# Designing a minibinder for a Zixibacteria thymidylate kinase

The target is thymidylate kinase from an unclassified member of the candidate division Zixibacteria.

Target sequence: MRKGLLISFEGLDKVGKSTQVDRLMEHLTEHRKLNPILVREPGSTEVGEKIRDILADPALKGKISPLCEFMLYSASRAQLVTEVISPKLSAGELVIADRYYDSSSAYQGFGRGISLEFINKVNATVTLDLVPDLSILLTVENFVSESRKKPDRFAPNLFDDRLEQEFMDFRKKVQQGFWEIAQKEPDRFLVLDANEKREQLAKKIAARVDKLIKEKS

Starting binder sequence: MTVKEQLRELALAGRFEEYLELKAEHGIPPDPYLLSMLYDDYDVYIVDDYIVYDYGDYVVVRRRR

Backbone model:
């Protein structure tokens, strides 16, 4: 039986997710005098870091099929859960995951088009059904609406490049995917607007996590 | 030295055509969205006719289309 807390961070790249992870870790360590454990995906185990090297290897780009990509992420996740997450939660510890299975649903499911039914089955298996107590989703302005504004703040002057436009279209599918996932599980997700000031976001995250910790203790 | 490290060194030296030749030799496509799930914070900028994605330990360069 799990005694600890699992908190995940989700969202697109370039939405400030890493900054918010770091600020929460600082809050928990410095202000709450806790010893949270931070893990990242893929990675954080010897096996997972080798899998990350495969996924990031430029010599393998274009040679890794979407299904293989998903299975590699899932293999890293299976090892991370078994080796680190599950034992730490059983020991009553607080685990912060920088990405978790929702990232695969969003990226490989909604983005790549792999069957969500298949992804859900694999996610449940490789995580040993360990669902986050709280998932923090950082979103950008237009992830669910038809907007005449530019779609993304991280590369606005690249819209006239055809390959960047295709990449932005992929990112729209991923962000829509995160939104749909969060809507189905509103009690688990804290959905935040990544365009808010970083200090404001950090305060909202810290407050929600502090509440969760108080409720669990 | 890995291909990833060789590509990074060429990119940092501004030797973009040599970068692209090495990439083509190894069949490496311009697919930055795979890296977007691996790297959360990175810079994207334009140099002449090239787009540069600076992930830190790895640099992706491609021609603008």
């Amino acid at each position: 039986m799990r005694k600890g807390l699992l908190i995940s961070f989700e969202g697109l790249d370039k939405v400030g997710k890493s900054t918010q992870v770091d600020r929460l870790m600082e809050h928990l360590t410095e202000h709450r005098k806790l010893n949270p454990i931070l893990v990242r995906e893929p990675g954080s185990t010897e096996v997972g870091e080798k899998i990350r090297d495969i996924l990031a290897d430029p010599a393998l780009k274009g040679k890794i099929s979407p299904l293989c990509e998903f299975m590699l992420y899932s293999a890293s996740r299976a090892q991370l859960v078994t080796e680190v997450i599950s034992p730490k939660l059983s020991a009553g510890e607080l685990v912060i995951a920088d990405r978790y299975y929702d990232s695969s649903s969003a990226y490989q499911g909604f983005g790549r088009g792999i069957s969500l039914e298949f992804i859900n089955k694999v996610n449940a298996t490789v995580t040993l059904d360990l669902v986050p107590d709280l998932s923090i989703l950082l979103t950008v302005e237009n992830f669910v609406s038809e907007s005449r504004k530019k779609p993304d703040r991280f590369a606005p002057n690249l819209f006239d490049d055809r390959l960047e436009q295709e990449f932005m279209d992929f990112r729209k599918k991923v962000q829509q995917g995160f939104w749909e996932i969060a809507q189905k599980e509103p009690d688990r997700f804290l959905v935040l607007d990544a365009n808010e000031k970083r200090e404001q976001l950090a305060k909202k995250i810290a407050a929600r996590v502090d509440k969760l910790i108080k409720e669990k203790s | 030295m890995t291909v990833k490290e060789q590509l990074r060194e060429l990119a940092l030296a501004g030797r973009f055509e040599e970068y692209l030749e090495l990439k083509a030799e190894h069949g490496i496509p311009p697919d930055p969205y795979l890296l977007s799930m691996l790297y959360d914070d990175y810079d994207v900028y334009i140099v002449d006719d090239y787009i540069v994605y600076d992930y830190g330990d790895y640099v992706v360069v491609r021609r603008r289309r």

All structures and binding effects described here were predicted by computer, not measured.

Trial 1. The substitution P30D was predicted to strengthen binding. The proline, in the loop leading into the binder's third helix, had made no lasting contact with the target, whereas the aspartate rested against the target's L163. A leucine is an unlikely partner for a charged group, so the benefit may have come from the shape of the loop: aspartate often settles the backbone near the start of a helix. This design became the current lead.

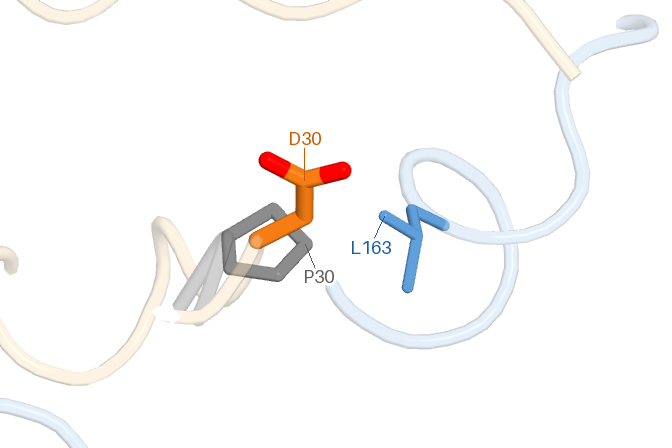
P30D beside the target's L163, with the old side chain in gray, the new one in orange and target residues in blue. Only one of the repeated predictions is pictured each time, with dashes for its possible hydrogen bonds; the description keeps to bonds found in a majority of the models.

Trial 2. With K4E, predicted affinity fell sharply. The lysine, in the binder's first helix, had leaned on the target's P58, and with glutamate there the binder could no longer be placed reliably. Lysine's long hydrocarbon stem may suit a proline ring better than a shorter acid does, though one contact hardly explains so large a loss. K4 stayed.

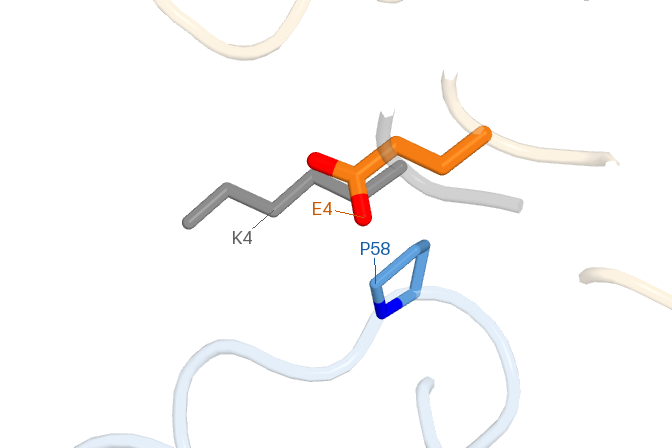
K4E and the target's P58.

Trial 3. D30V was predicted to be very harmful. The aspartate had touched the target's L163, but the valine variant had no dependable binding arrangement. If hydrophobic contact with that leucine were what mattered, valine might have served well, so the result suggested that the loop's own geometry counted for more. The current lead kept D30.

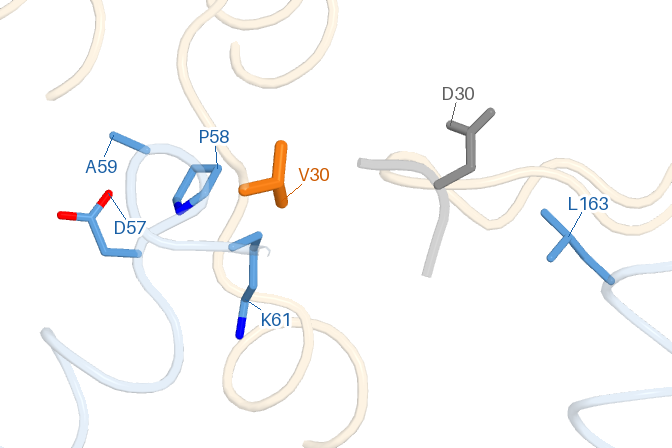
D30V laid onto the earlier design's pose, with the target's D57, P58, A59, K61 and L163.

Trial 4. Y53Q left predicted affinity about where it was. The tyrosine, on the binder's second strand, had lain against the target's E164 and hydrogen-bonded to it, while the glutamine found no regular partner. The binder's Y58 picked up the target's A56, and its P29, V44 and I51 lost contact with G62, L158 and D161, respectively. The bond to E164 appeared dispensable, but with nothing gained overall, Y53 remained.

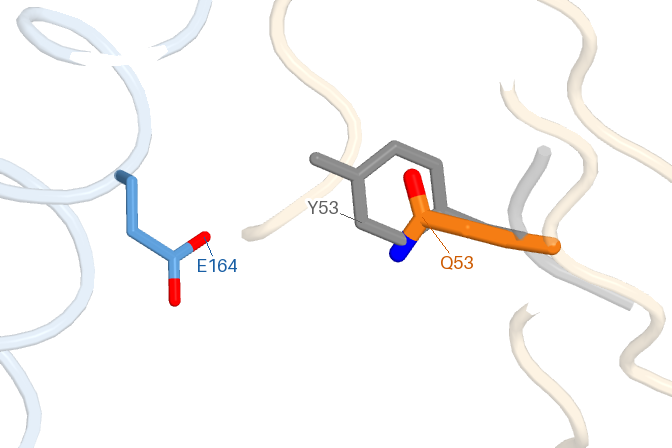
Y53Q and the target's E164.

Trial 5. D40K was predicted to destabilize the complex severely. This loop aspartate had formed salt bridges with the target's K17 and R99, and its backbone had hydrogen-bonded to that of K14. With lysine, no trustworthy complex emerged. Although the aspartate had sat near the target's acidic D98, the basic residues seemed to dominate this site and would probably repel another positive charge. D40 was retained.

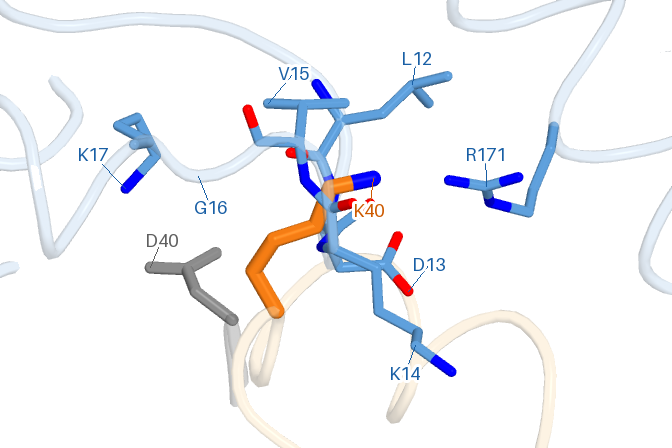
D40K laid onto the earlier design's pose, with the target's L12 through K17 and R171.

Trial 6. K4H was predicted to weaken binding greatly. Where the lysine had met the target's P58, histidine left the binder's position uncertain. Like glutamate, histidine lacks lysine's reach and dependable positive charge, and either feature could have been the one required. The substitution was dropped.

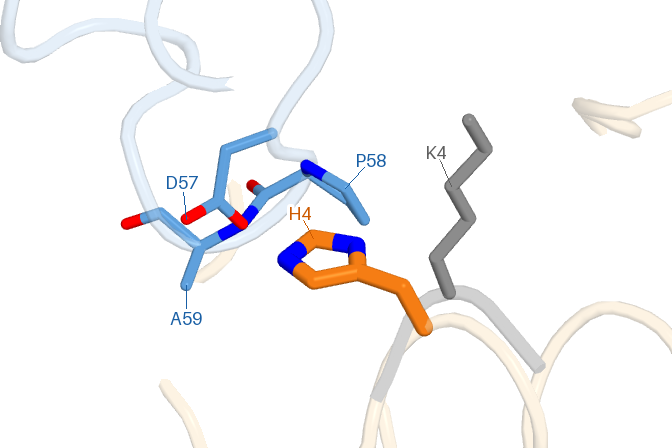
K4H laid onto the earlier design's pose, with the target's D57, P58 and A59.

Trial 7. Y58F and R64Y together were predicted to diminish binding. In a binder loop, F58 kept the tyrosine's contact with the target's P58. Near the binder's C-terminus, R64 had only grazed the target's N157 and D161, whereas Y64 settled against L158 and hydrogen-bonded to its backbone. However, the binder's V44 and I46 lost L158, and its S36 lost F167. The new ring may have displaced existing contacts, but the effects of the substitutions could not be separated, and neither was kept.

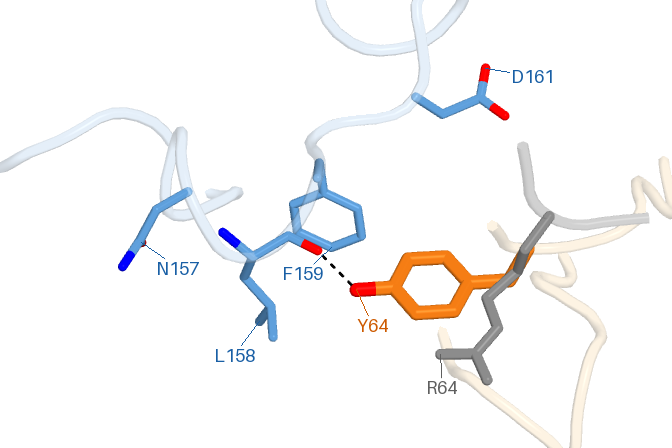
R64Y with the target's N157, L158, F159 and D161.

Trial 8. Predicted affinity rose with L35N. The leucine, in the binder's third helix, had simply lain against the target's K61, while the asparagine formed a hydrogen bond with it. A polar amide plausibly made the better partner for that residue. The gain came even though the binder's S36, V44 and I51 lost contact with F167, L158 and D161, and its R65 moved near the similarly charged R162. N35 joined D30 in the current lead.

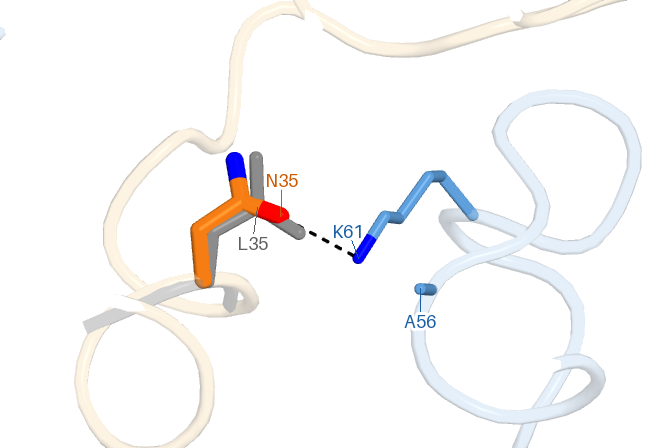
L35N with the target's A56 and K61.

Trial 9. Y33A was predicted to be strongly harmful. The tyrosine, also in the third helix, had nestled against the target's F167 and F170, but alanine reached only F167. The binder shifted on the target, losing the contact from its L7 to P58 and the hydrogen bond from its Y42 to R171. In this sequence, the ring apparently helped hold the helix in place. The current lead was unchanged.

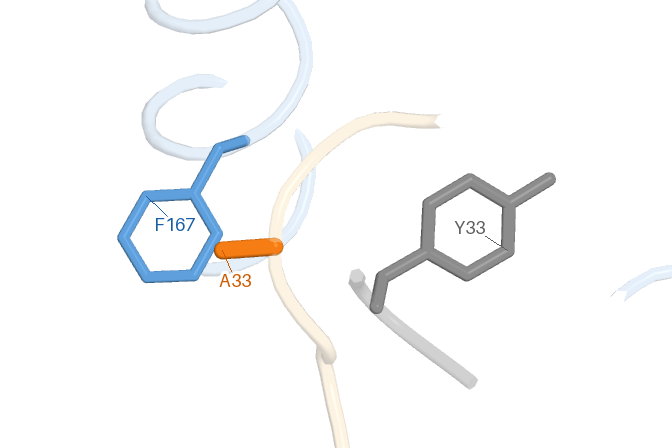
Y33A and the target's F167, with the old binder laid onto the new pose.

Trial 10. D30E was predicted to weaken binding. By now the aspartate only brushed the target's L163, and the glutamate had no consistent contact at all. The binder's L7, P29 and P32 also came away from the target's P58, G62 and F167. Since the charge was the same, the extra length was the likely problem, in keeping with a loop that needed aspartate's particular shape. D30 stayed.

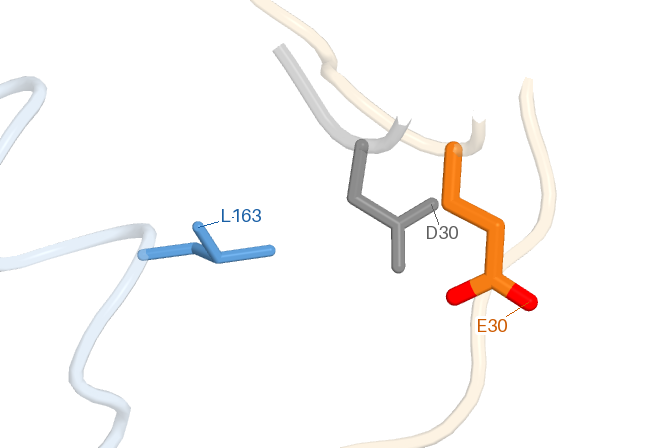
D30E and the target's L163.

Trial 11. Pairing Y33A with R64K sent predicted affinity steeply down. The binder's Y33 had contacted the target's F167 and F170, and its R64 had skimmed N157, L158, D160 and D161. The variant had no well-defined place on the target. Y33A had already done badly alone, so this showed little about K64 except that it offered no rescue. Both were discarded.

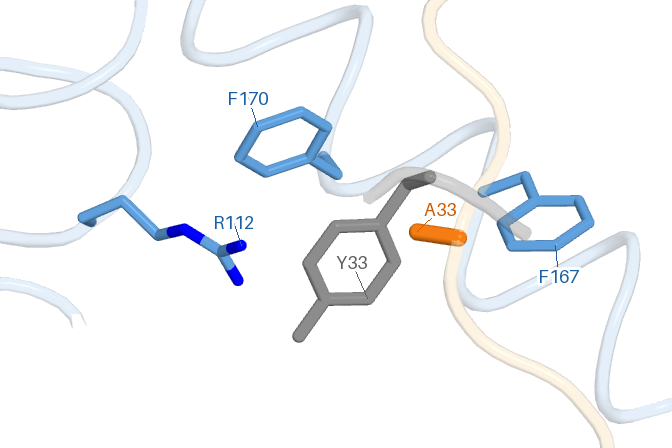
Y33A laid onto the earlier design's pose, with the target's R112, F167 and F170.

Trial 12. Y33A combined with V60D was predicted to boost binding. This time the alanine reached both F167 and F170 on the target, as the tyrosine had. The binder's S36 regained F167 and its M37 made a backbone hydrogen bond to R99, while I28 lost A59 and L38 no longer pressed against R52. Position 60, on the binder's third strand, had no steady target contact as either valine or aspartate. Yet V60D was the only difference from trial 9, so it turned the outcome around, perhaps indirectly through the binder's fold or charge. Both substitutions entered the current lead.

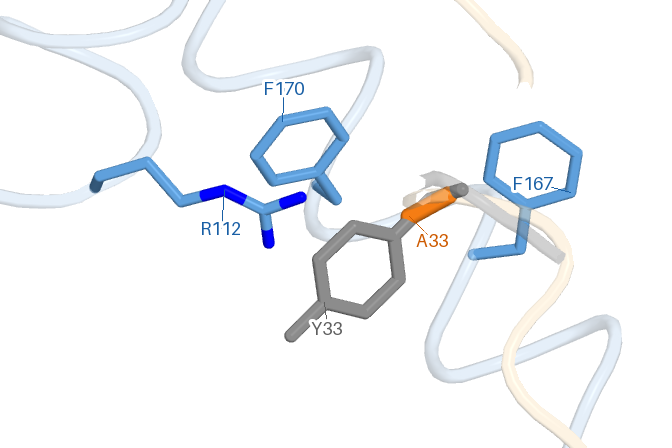
Y33A with the target's R112, F167 and F170.

Trial 13. Predicted affinity fell with A33F and V44A. The phenylalanine kept the alanine's contacts with the target's F167 and F170 and added E166, while the binder's I28 and P32 gained A59 and L163. Position 44, on the first strand, stayed marginal: valine had grazed the target's K14, F154 and L158, and alanine grazed R153, F154 and L158. The added contacts did not account for the decline, and either substitution could have caused it. Neither was carried forward.

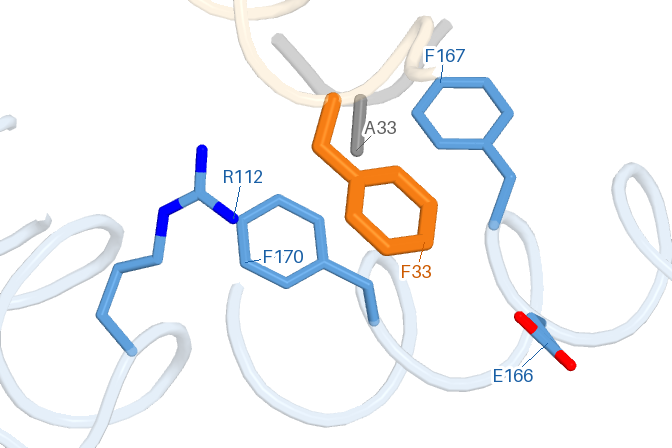
A33F with the target's R112, E166, F167 and F170.

Trial 14. D30R was predicted to diminish binding substantially. Like the aspartate, arginine made only glancing contact with the target's L163, and the differences lay elsewhere. The binder's D40 lost its salt bridge to R99, H26 lost its backbone hydrogen bond to K63, and Y53 no longer lay against E164. New hydrogen bonds from the binder's S36 to D13, and from D40 to the backbones of K14 and S18, did not compensate. Position 30 again seemed to act on the wider fit, and D30 was kept.

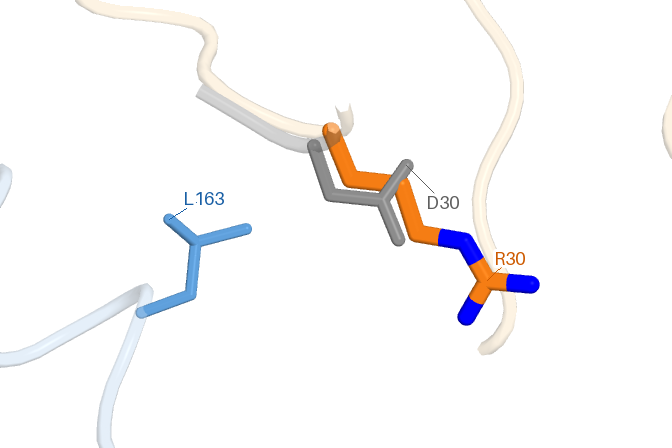
D30R and the target's L163.

Trial 15. I46Y was predicted to destabilize the complex. On the binder's first strand, the isoleucine had sat against the target's N157 and L158, while the tyrosine met A155 and L158. As in trial 14, the binder's D40 gained hydrogen bonds to the backbones of K14 and S18 but gave up its salt bridge with R99. The bulkier ring may have nudged the binder enough to disturb that charge pair. I46 remained.

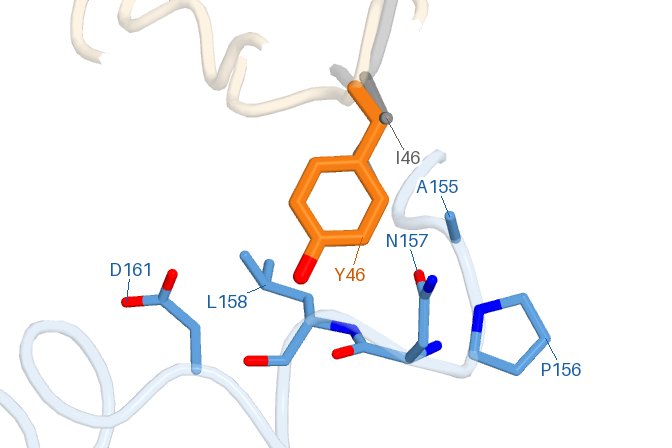
I46Y with the target's A155, P156, N157, L158 and D161.

Trial 16. L38E brought a large drop in predicted affinity. The leucine, in the binder's third helix, had tucked among the target's P42, L55, A56 and Y73, with a backbone hydrogen bond to R52. The glutamate variant could not be positioned with any certainty. Putting a charge in this largely nonpolar pocket was probably too costly, and the current lead kept its leucine.

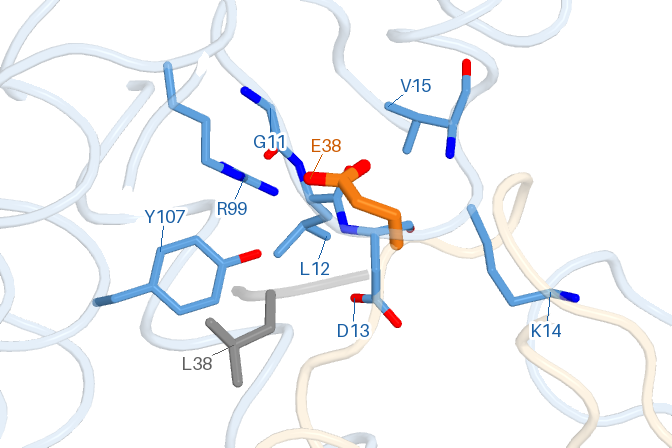
L38E laid onto the earlier design's pose, with the target's G11 through V15, R99 and Y107.

Trial 17. Together, A33G and L34Y were predicted to weaken binding markedly. The alanine had fitted against the target's F167 and F170, but glycine only skirted R112 and F170. Y34 contacted the target's K61, just as the leucine had. The binder's I28 and L38 recovered contacts with A59 and R52, while H26 and M37 lost their backbone hydrogen bonds to K63 and R99. Glycine may have loosened the helix, although the tyrosine could also have been responsible. Both were left out.

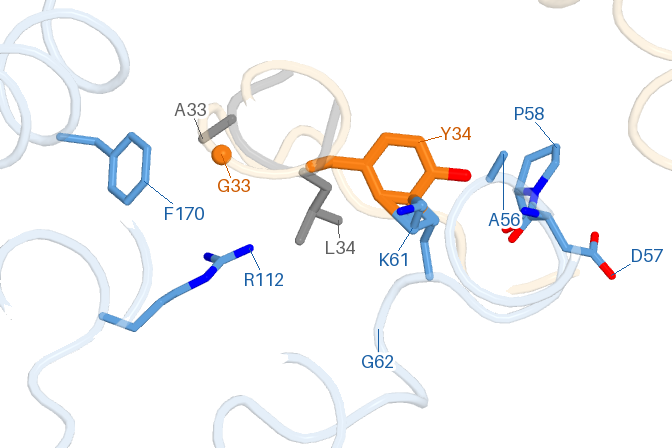
L34Y and A33G with the target's A56, D57, P58, K61, G62, R112 and F170.

Trial 18. R65E was predicted to be harmless, with no real gain either. The binder's last residue kept its backbone hydrogen bond to the target's D161, and as glutamate it added a salt bridge with R162 and a contact with L163. A charge pair at a flexible, probably exposed chain end may be worth little. R65 stayed.

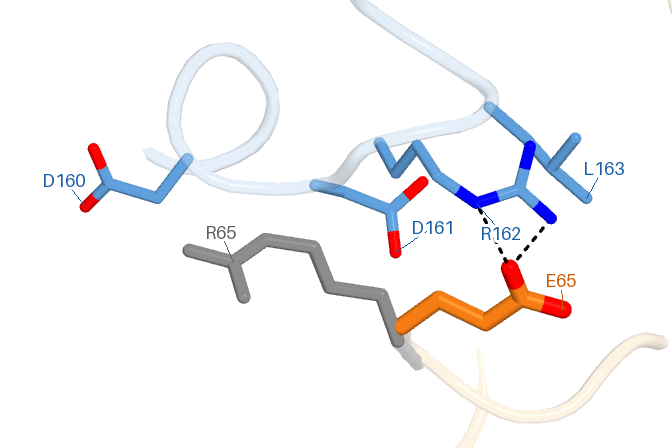
R65E with the target's D160, D161, R162 and L163.

The best design overall was the one from trial 12, carrying P30D, Y33A, L35N and V60D. It was predicted to bind far better than the starting design, with a confidently modelled interface.

Final binder sequence: MTVKEQLRELALAGRFEEYLELKAEHGIPDDPALNSMLYDDYDVYIVDDYIVYDYGDYVDVRRRR

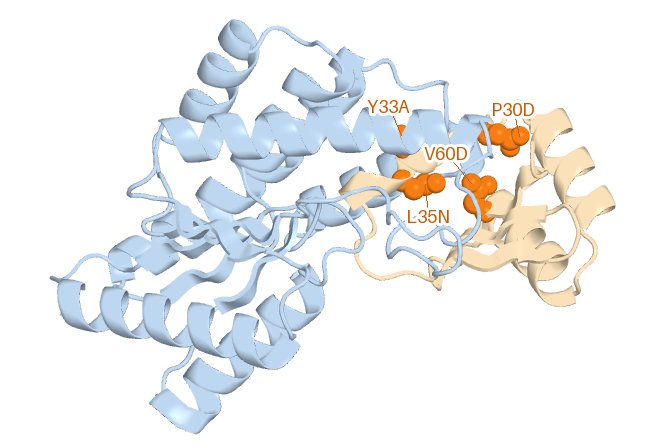
The whole final complex, with the target in pale blue, the binder in pale orange and the side chains that differ from the start as orange spheres.

For this target, the predictions favored a binder anchored by its third helix and the loop after it. They called for a nonpolar side chain at 38, among the target's P42, L55, A56 and Y73, and an acid at 40, facing K17 and R99. The binder's M37, against Y73 and Y107, and Y42, against D13 and K14, also lay in this region, though neither was varied. Around it, the predictions preferred a hydrogen-bonding asparagine at 35 for the target's K61, lysine at 4 beside P58, and a compact hydrophobic isoleucine at 46 against L158. Aspartate beat everything else tried at 30, despite little direct contact. Alanine at 33 suited the target's F167 and F170 only when accompanied by aspartate at 60.

The changes to avoid, on these predictions, were a charge at 38, a positive residue at 40, replacing K4 or D30, a bulky ring at 46, and shrinking Y33 on its own. Positions 53 and 65 were more forgiving: losing a hydrogen bond at one and gaining a salt bridge at the other each left predicted affinity essentially unchanged.